Interviewer: A tyrosine on a beta strand, with lysine-rich loops nearby, marks this site on a bacterial YdhG-like domain-containing protein.

The target sequence is: MNQSNFQIIFNQLRTFLKKHENELIVKTDSEATYYLDSERVFQKNNKPYFFGSVSIKKNYVSYYLMPVYVFPELLDHISPELKKRMQGKSCFNFKTNDEELFEELGELTDQSFERFKKEGMI

The starting minibinder, 67 residues long, is: NPPPRIYVVVTDLGADFYEVEMELILDGREYYVHFAASREELDAIQAMSKDELVEFALAMYDQQEDN

How do they meet?

Designer: Every complex here is a computed model, and every binding outcome is a prediction drawn from it, not a measurement. That tyrosine, target Y64, meets E19, H34 and A36 on the binder's second and third strands. Binder F17 rests against target M66 and Y69, while acidic binder residues pair with the lysines. Each mutant is compared with the parent sequence, the best design so far.

Interviewer: After the binder swap N67E, does binding go down?

Designer: No, it is predicted to stay level. The binder's last residue goes from having no steady partner to forming a salt bridge with target R85 and hydrogen bonds with K95 and T96. Those contacts bring no clear benefit, so N67 stays.

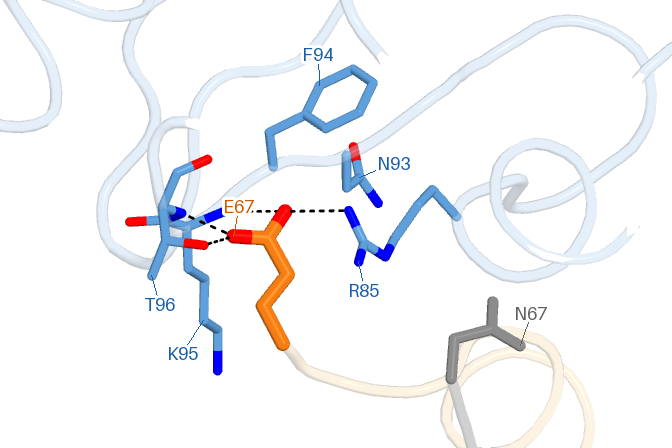
N67E beside target R85, N93, F94, K95 and T96, with the old binder overlaid on the new pose, the old side chain gray, the new one orange and target residues blue. The close-ups each come from a single predicted structure, whose polar contacts are dashed; some don't hold up in repeat predictions, and the text doesn't count them.

Interviewer: What happens when the binder carries S38V?

Designer: Predicted binding deteriorates. S38, on the third strand, only grazes target Y69. Valine may fit poorly there, but the mutant has no reliable pose to show why.

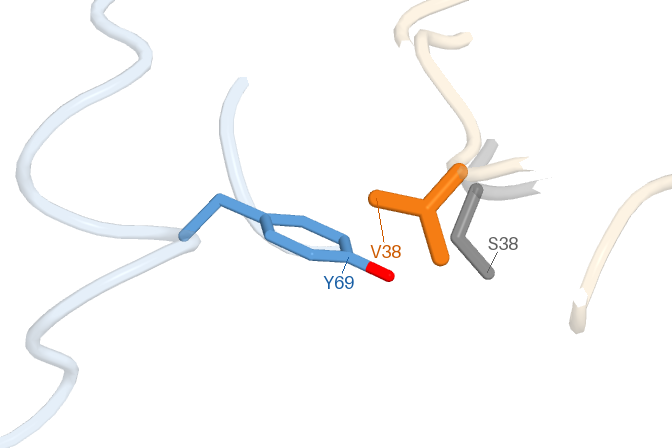
S38V beside target Y69.

Interviewer: Could A36L boost binding?

Designer: No, it is expected to reduce it. A36 nestles against target Y64 and M66. The leucine mutant cannot be placed with confidence, so crowding is only an inference.

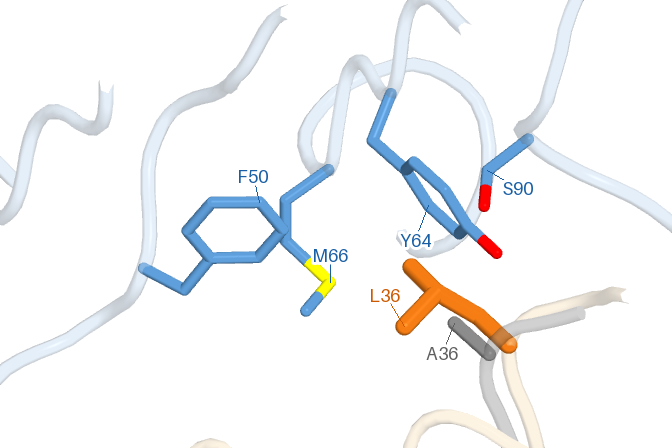
A36L with target F50, Y64, M66 and S90.

Interviewer: What does A36Q do to affinity?

Designer: It lowers predicted affinity sharply, again leaving the pose uncertain. Both a greasy and a polar replacement lose to alanine, suggesting limited room by target Y64 and M66. Burying an amide may add a further cost.

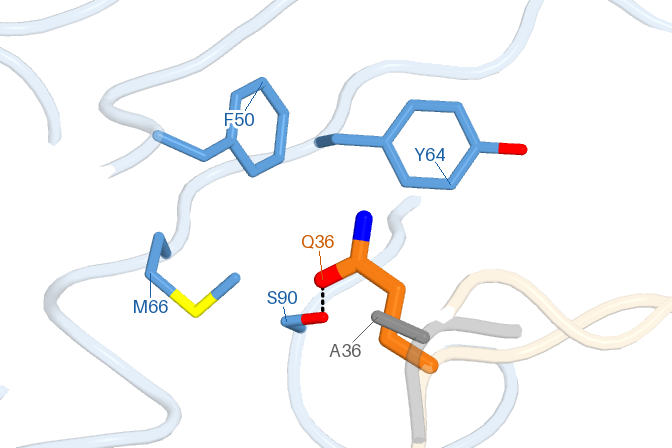
A36Q with target F50, Y64, M66 and S90.

Interviewer: After A15E, does binding drop?

Designer: Yes, predicted binding drops steeply. This loop alanine lies against target F42 and Y49, and its backbone hydrogen-bonds to that of target P48. The mutant has no dependable pose, but a longer, charged side chain plausibly suits that aromatic patch badly.

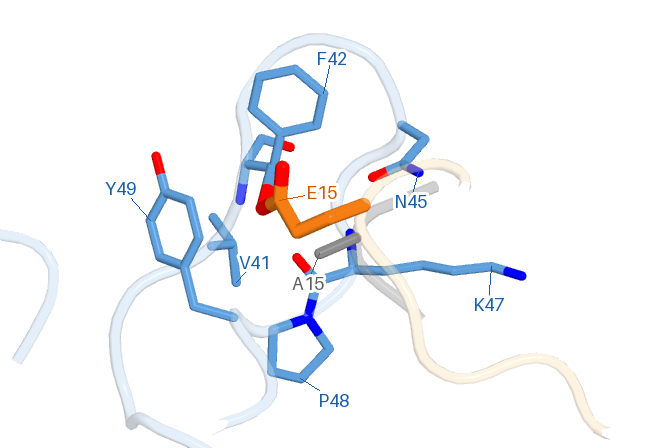
A15E with target F42, P48, Y49 and their neighbours.

Interviewer: What happens to binding with S38N?

Designer: It probably stays level, going by the prediction. Asparagine hydrogen-bonds to target Y69, which serine only brushes, but those bonds may merely replace ones to water. The starting design remains the parent sequence.

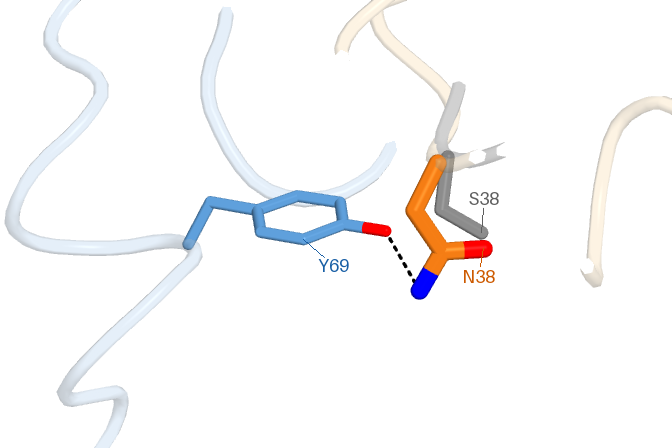
S38N beside target Y69.

Interviewer: Could V33W strengthen binding?

Designer: No, it is predicted to weaken it. V33, on the third strand, leans on target Q87. Tryptophan may be too bulky there, though no trustworthy pose confirms that.

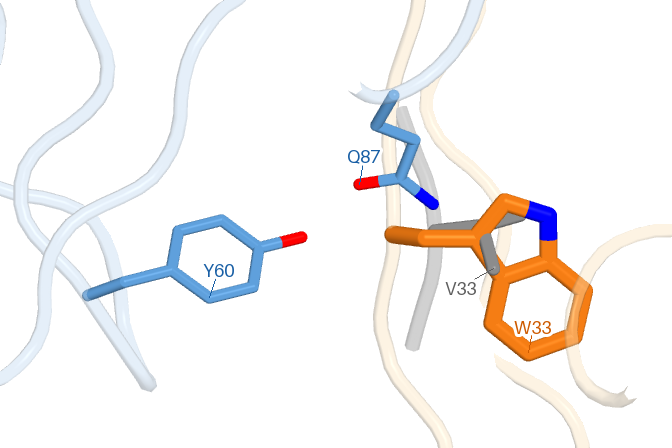
V33W with target Y60 and Q87.

Interviewer: What does H34N do to affinity?

Designer: It raises predicted affinity greatly. Histidine hydrogen-bonds to target S62, Y64 and N93; asparagine bonds to Y60, S62 and Y64, and keeps the backbone bond to target Q87. Salt bridges also appear from binder E21 to target K57 and from binder D66 to target R85. The compact amide may let the surfaces settle together better. H34N enters the parent sequence.

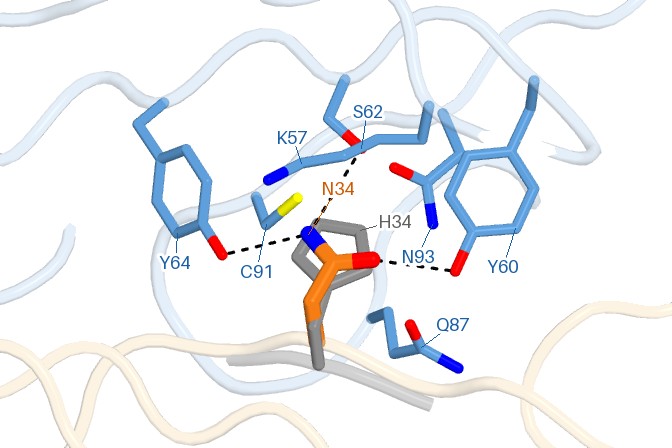
H34N among target residues including Y60, S62, Y64, Q87 and N93.

Interviewer: After N67R, does binding fall?

Designer: No, computed binding holds level. In the new parent sequence N67 touches target K95, whereas arginine finds no lasting partner. The tail's tip seems to matter little, and N67 stays.

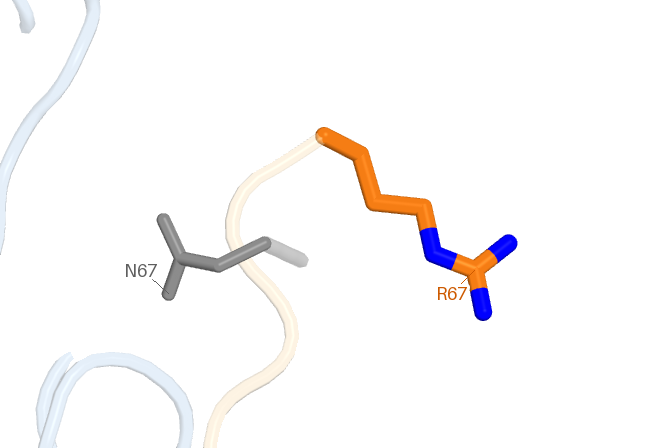
N67R, with the old binder overlaid on the new pose and no target residue close enough to draw.

Interviewer: What happens when the binder carries L26I?

Designer: Binding is expected to stay about the same. Neither side chain at this second-strand position makes steady contact with the target, and leucine is kept.

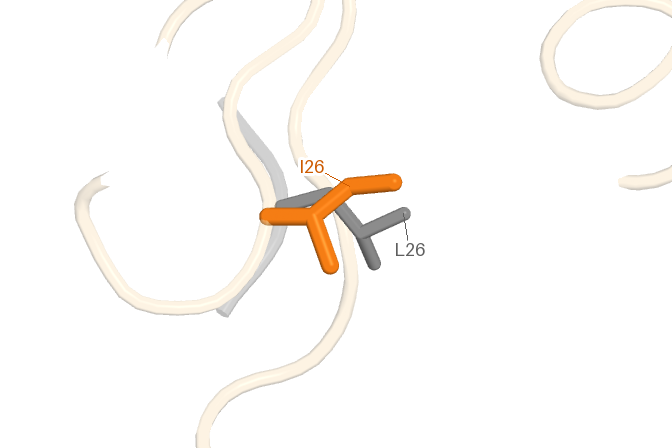
L26I, with no target residue close enough to draw.

Interviewer: Could D66F boost binding?

Designer: Yes, the prediction is that it does. Aspartate in the binder's tail forms a salt bridge with target R85. Phenylalanine instead lies against target Y60, N93, F94 and K95, while its backbone hydrogen-bonds to R85. Covering that surface with a ring is probably worth more than an exposed charge pair. D66F is carried forward.

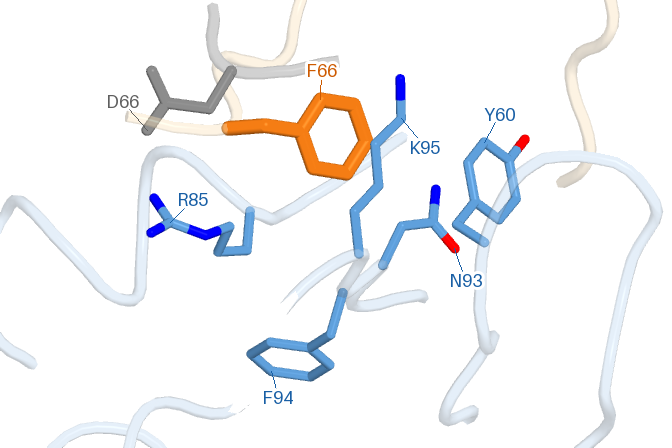
D66F with target Y60, R85, N93, F94 and K95.

Interviewer: What does Q64V do to affinity?

Designer: It raises modelled affinity. Glutamine touches target Q87 and hydrogen-bonds to N93; valine gives up that bond and sits against target R85 and Q87. A short, branched side chain may suit their carbon stretches and steady the tail. Q64V joins the parent sequence.

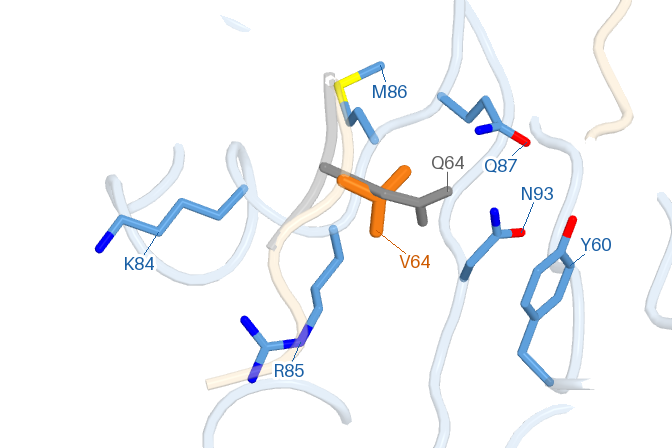
Q64V with target R85, Q87, N93 and their neighbours.

Interviewer: After D16W, does binding go down?

Designer: No, it stays level in the prediction. This loop aspartate touches target F42, and tryptophan also reaches Y49, V70 and M121. Binder N34 loses its backbone bond to target Q87, but the contacts don't clearly explain the tie. D16 stays.

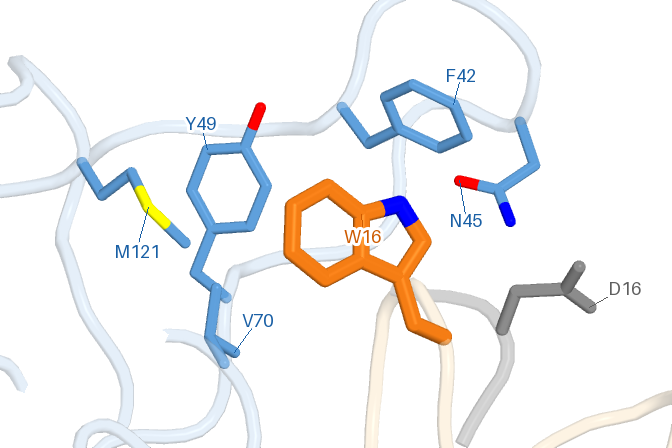
D16W with target F42, N45, Y49, V70 and M121.

Interviewer: What happens to binding with E65D?

Designer: Predicted binding hardly moves. The shorter acid keeps the salt bridge to target K84 and the backbone bonds to K84 and R85, so either length seems to serve. E65 is retained.

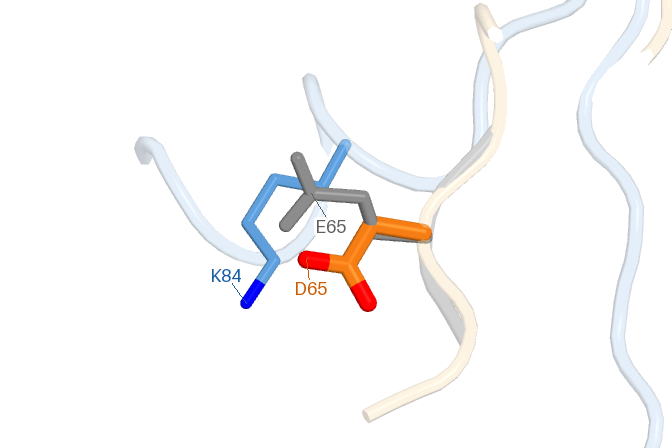
E65D beside target K84.

Interviewer: Could F66Y improve binding?

Designer: No, it is expected to stay level. Tyrosine loses the contact with target Y60 but still covers N93, F94 and K95. The ring appears to be what counts, and F66 stays.

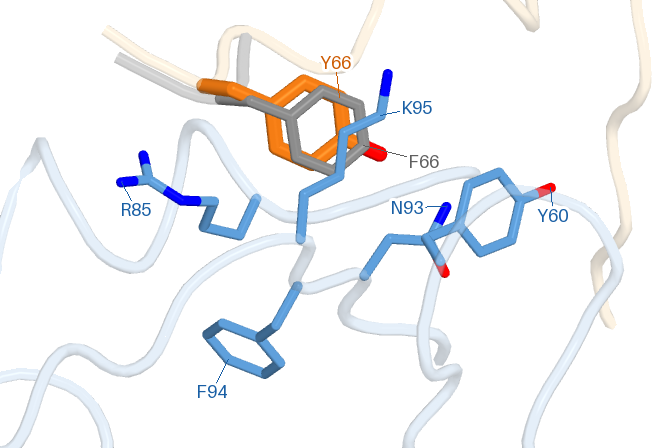
F66Y with target Y60, R85, N93, F94 and K95.

Interviewer: What does N34W do to affinity?

Designer: It lowers computed affinity drastically. Tryptophan still touches target K57 and Y60, but the hydrogen bonds to Y60, S62, Y64 and Q87 vanish, as do salt bridges from binder E21 and E23. As with histidine, a ring seems to fit this polar spot less well than a small amide.

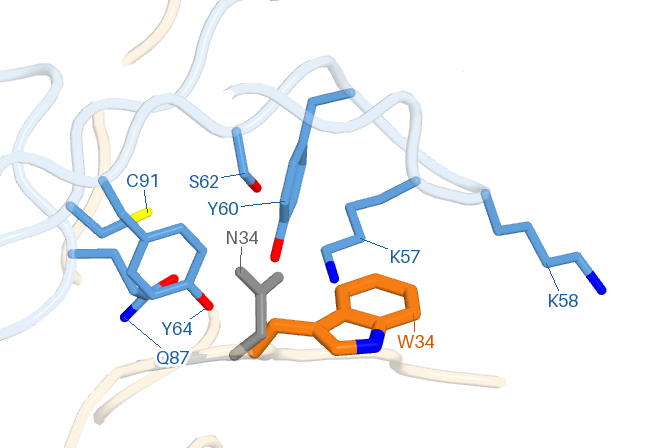
N34W among target residues including K57, Y60, S62, Y64 and Q87.

Interviewer: After F66D, does binding decline?

Designer: Yes, it is predicted to decline. The restored aspartate forms a salt bridge with target K95, but the ring's packing and the tail's backbone bonds to target R85 are gone. That supports keeping an aromatic residue here.

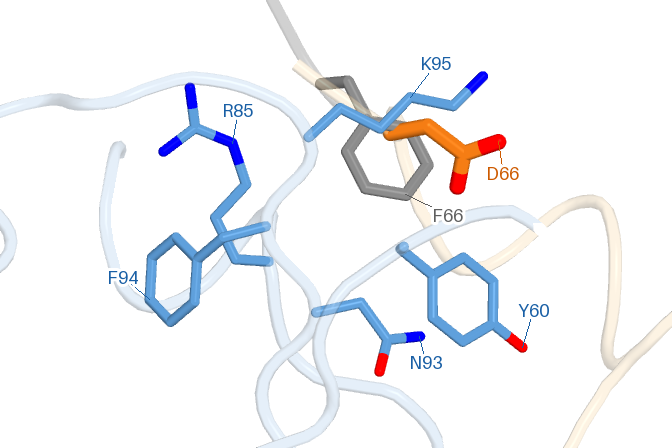
F66D with target Y60, R85, N93, F94 and K95.

Interviewer: What happens when the binder carries A37V?

Designer: Modelled binding stays about level. Alanine and valine alike only skim target Y69 from the third strand, so the swap is not kept.

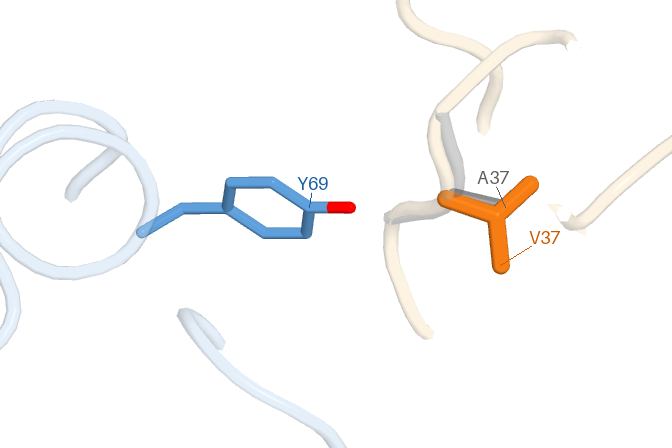
A37V beside target Y69.

Interviewer: Could F17L boost binding?

Designer: No, it is expected to reduce it. Phenylalanine spans target M66, Y69 and V70 on a helix, while leucine misses V70, and binder N34 loses its backbone bond to target Q87. Leucine probably covers too little of this hydrophobic patch, so F17 stays.

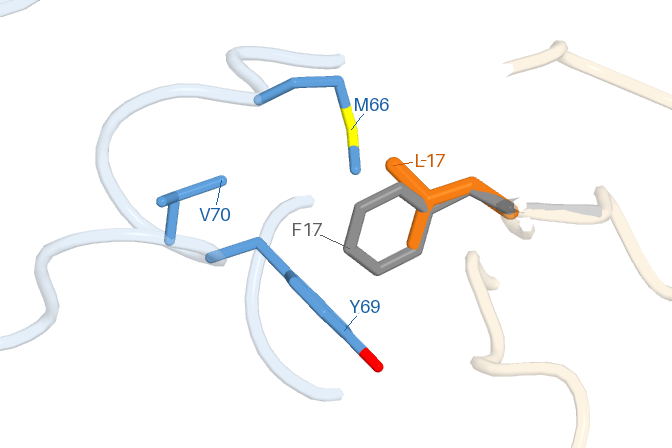
F17L with target M66, Y69 and V70.

Interviewer: Which design comes out best overall?

Designer: The one carrying H34N/Q64V/D66F, which is predicted to bind far better than the start and has a confidently modelled interface.

Its sequence is: NPPPRIYVVVTDLGADFYEVEMELILDGREYYVNFAASREELDAIQAMSKDELVEFALAMYDQVEFN

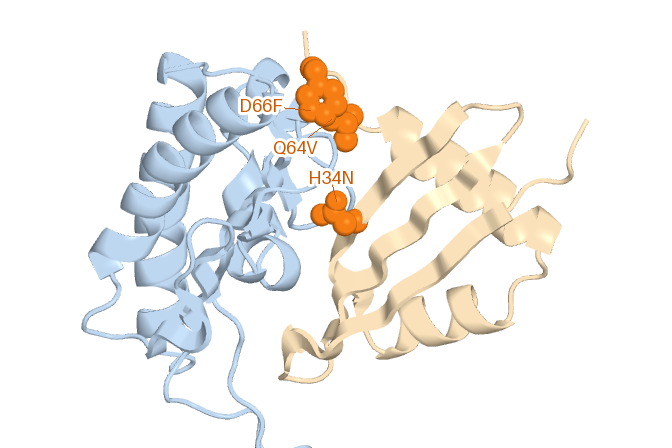
The whole final complex, with the target pale blue, the binder pale orange and the H34N/Q64V/D66F side chains as orange spheres.

Interviewer: What does this target want from a binder?

Designer: The predictions favor a compact amide at binder position 34, hydrogen-bonding to target Y60, S62 and Y64. They favor phenylalanine at 17 against the target's helix, and phenylalanine or tyrosine at 66 over target N93, F94 and K95. Elsewhere in the binder's tail, valine suits position 64, and either acid at 65 pairs with target K84. Other binder acids meet target K47, K57, K58 and K89, though no swap tests their worth.

The predictions also favor keeping alanine at binder positions 15 and 36, and valine at 33. Extra contacts from 16, 38 or 67 bring no clear gain. What they suggest avoiding in the binder is bulk at 33, 34 and 36, glutamate at 15, valine at 38, and trading the ring at 17 for leucine or the ring at 66 for aspartate.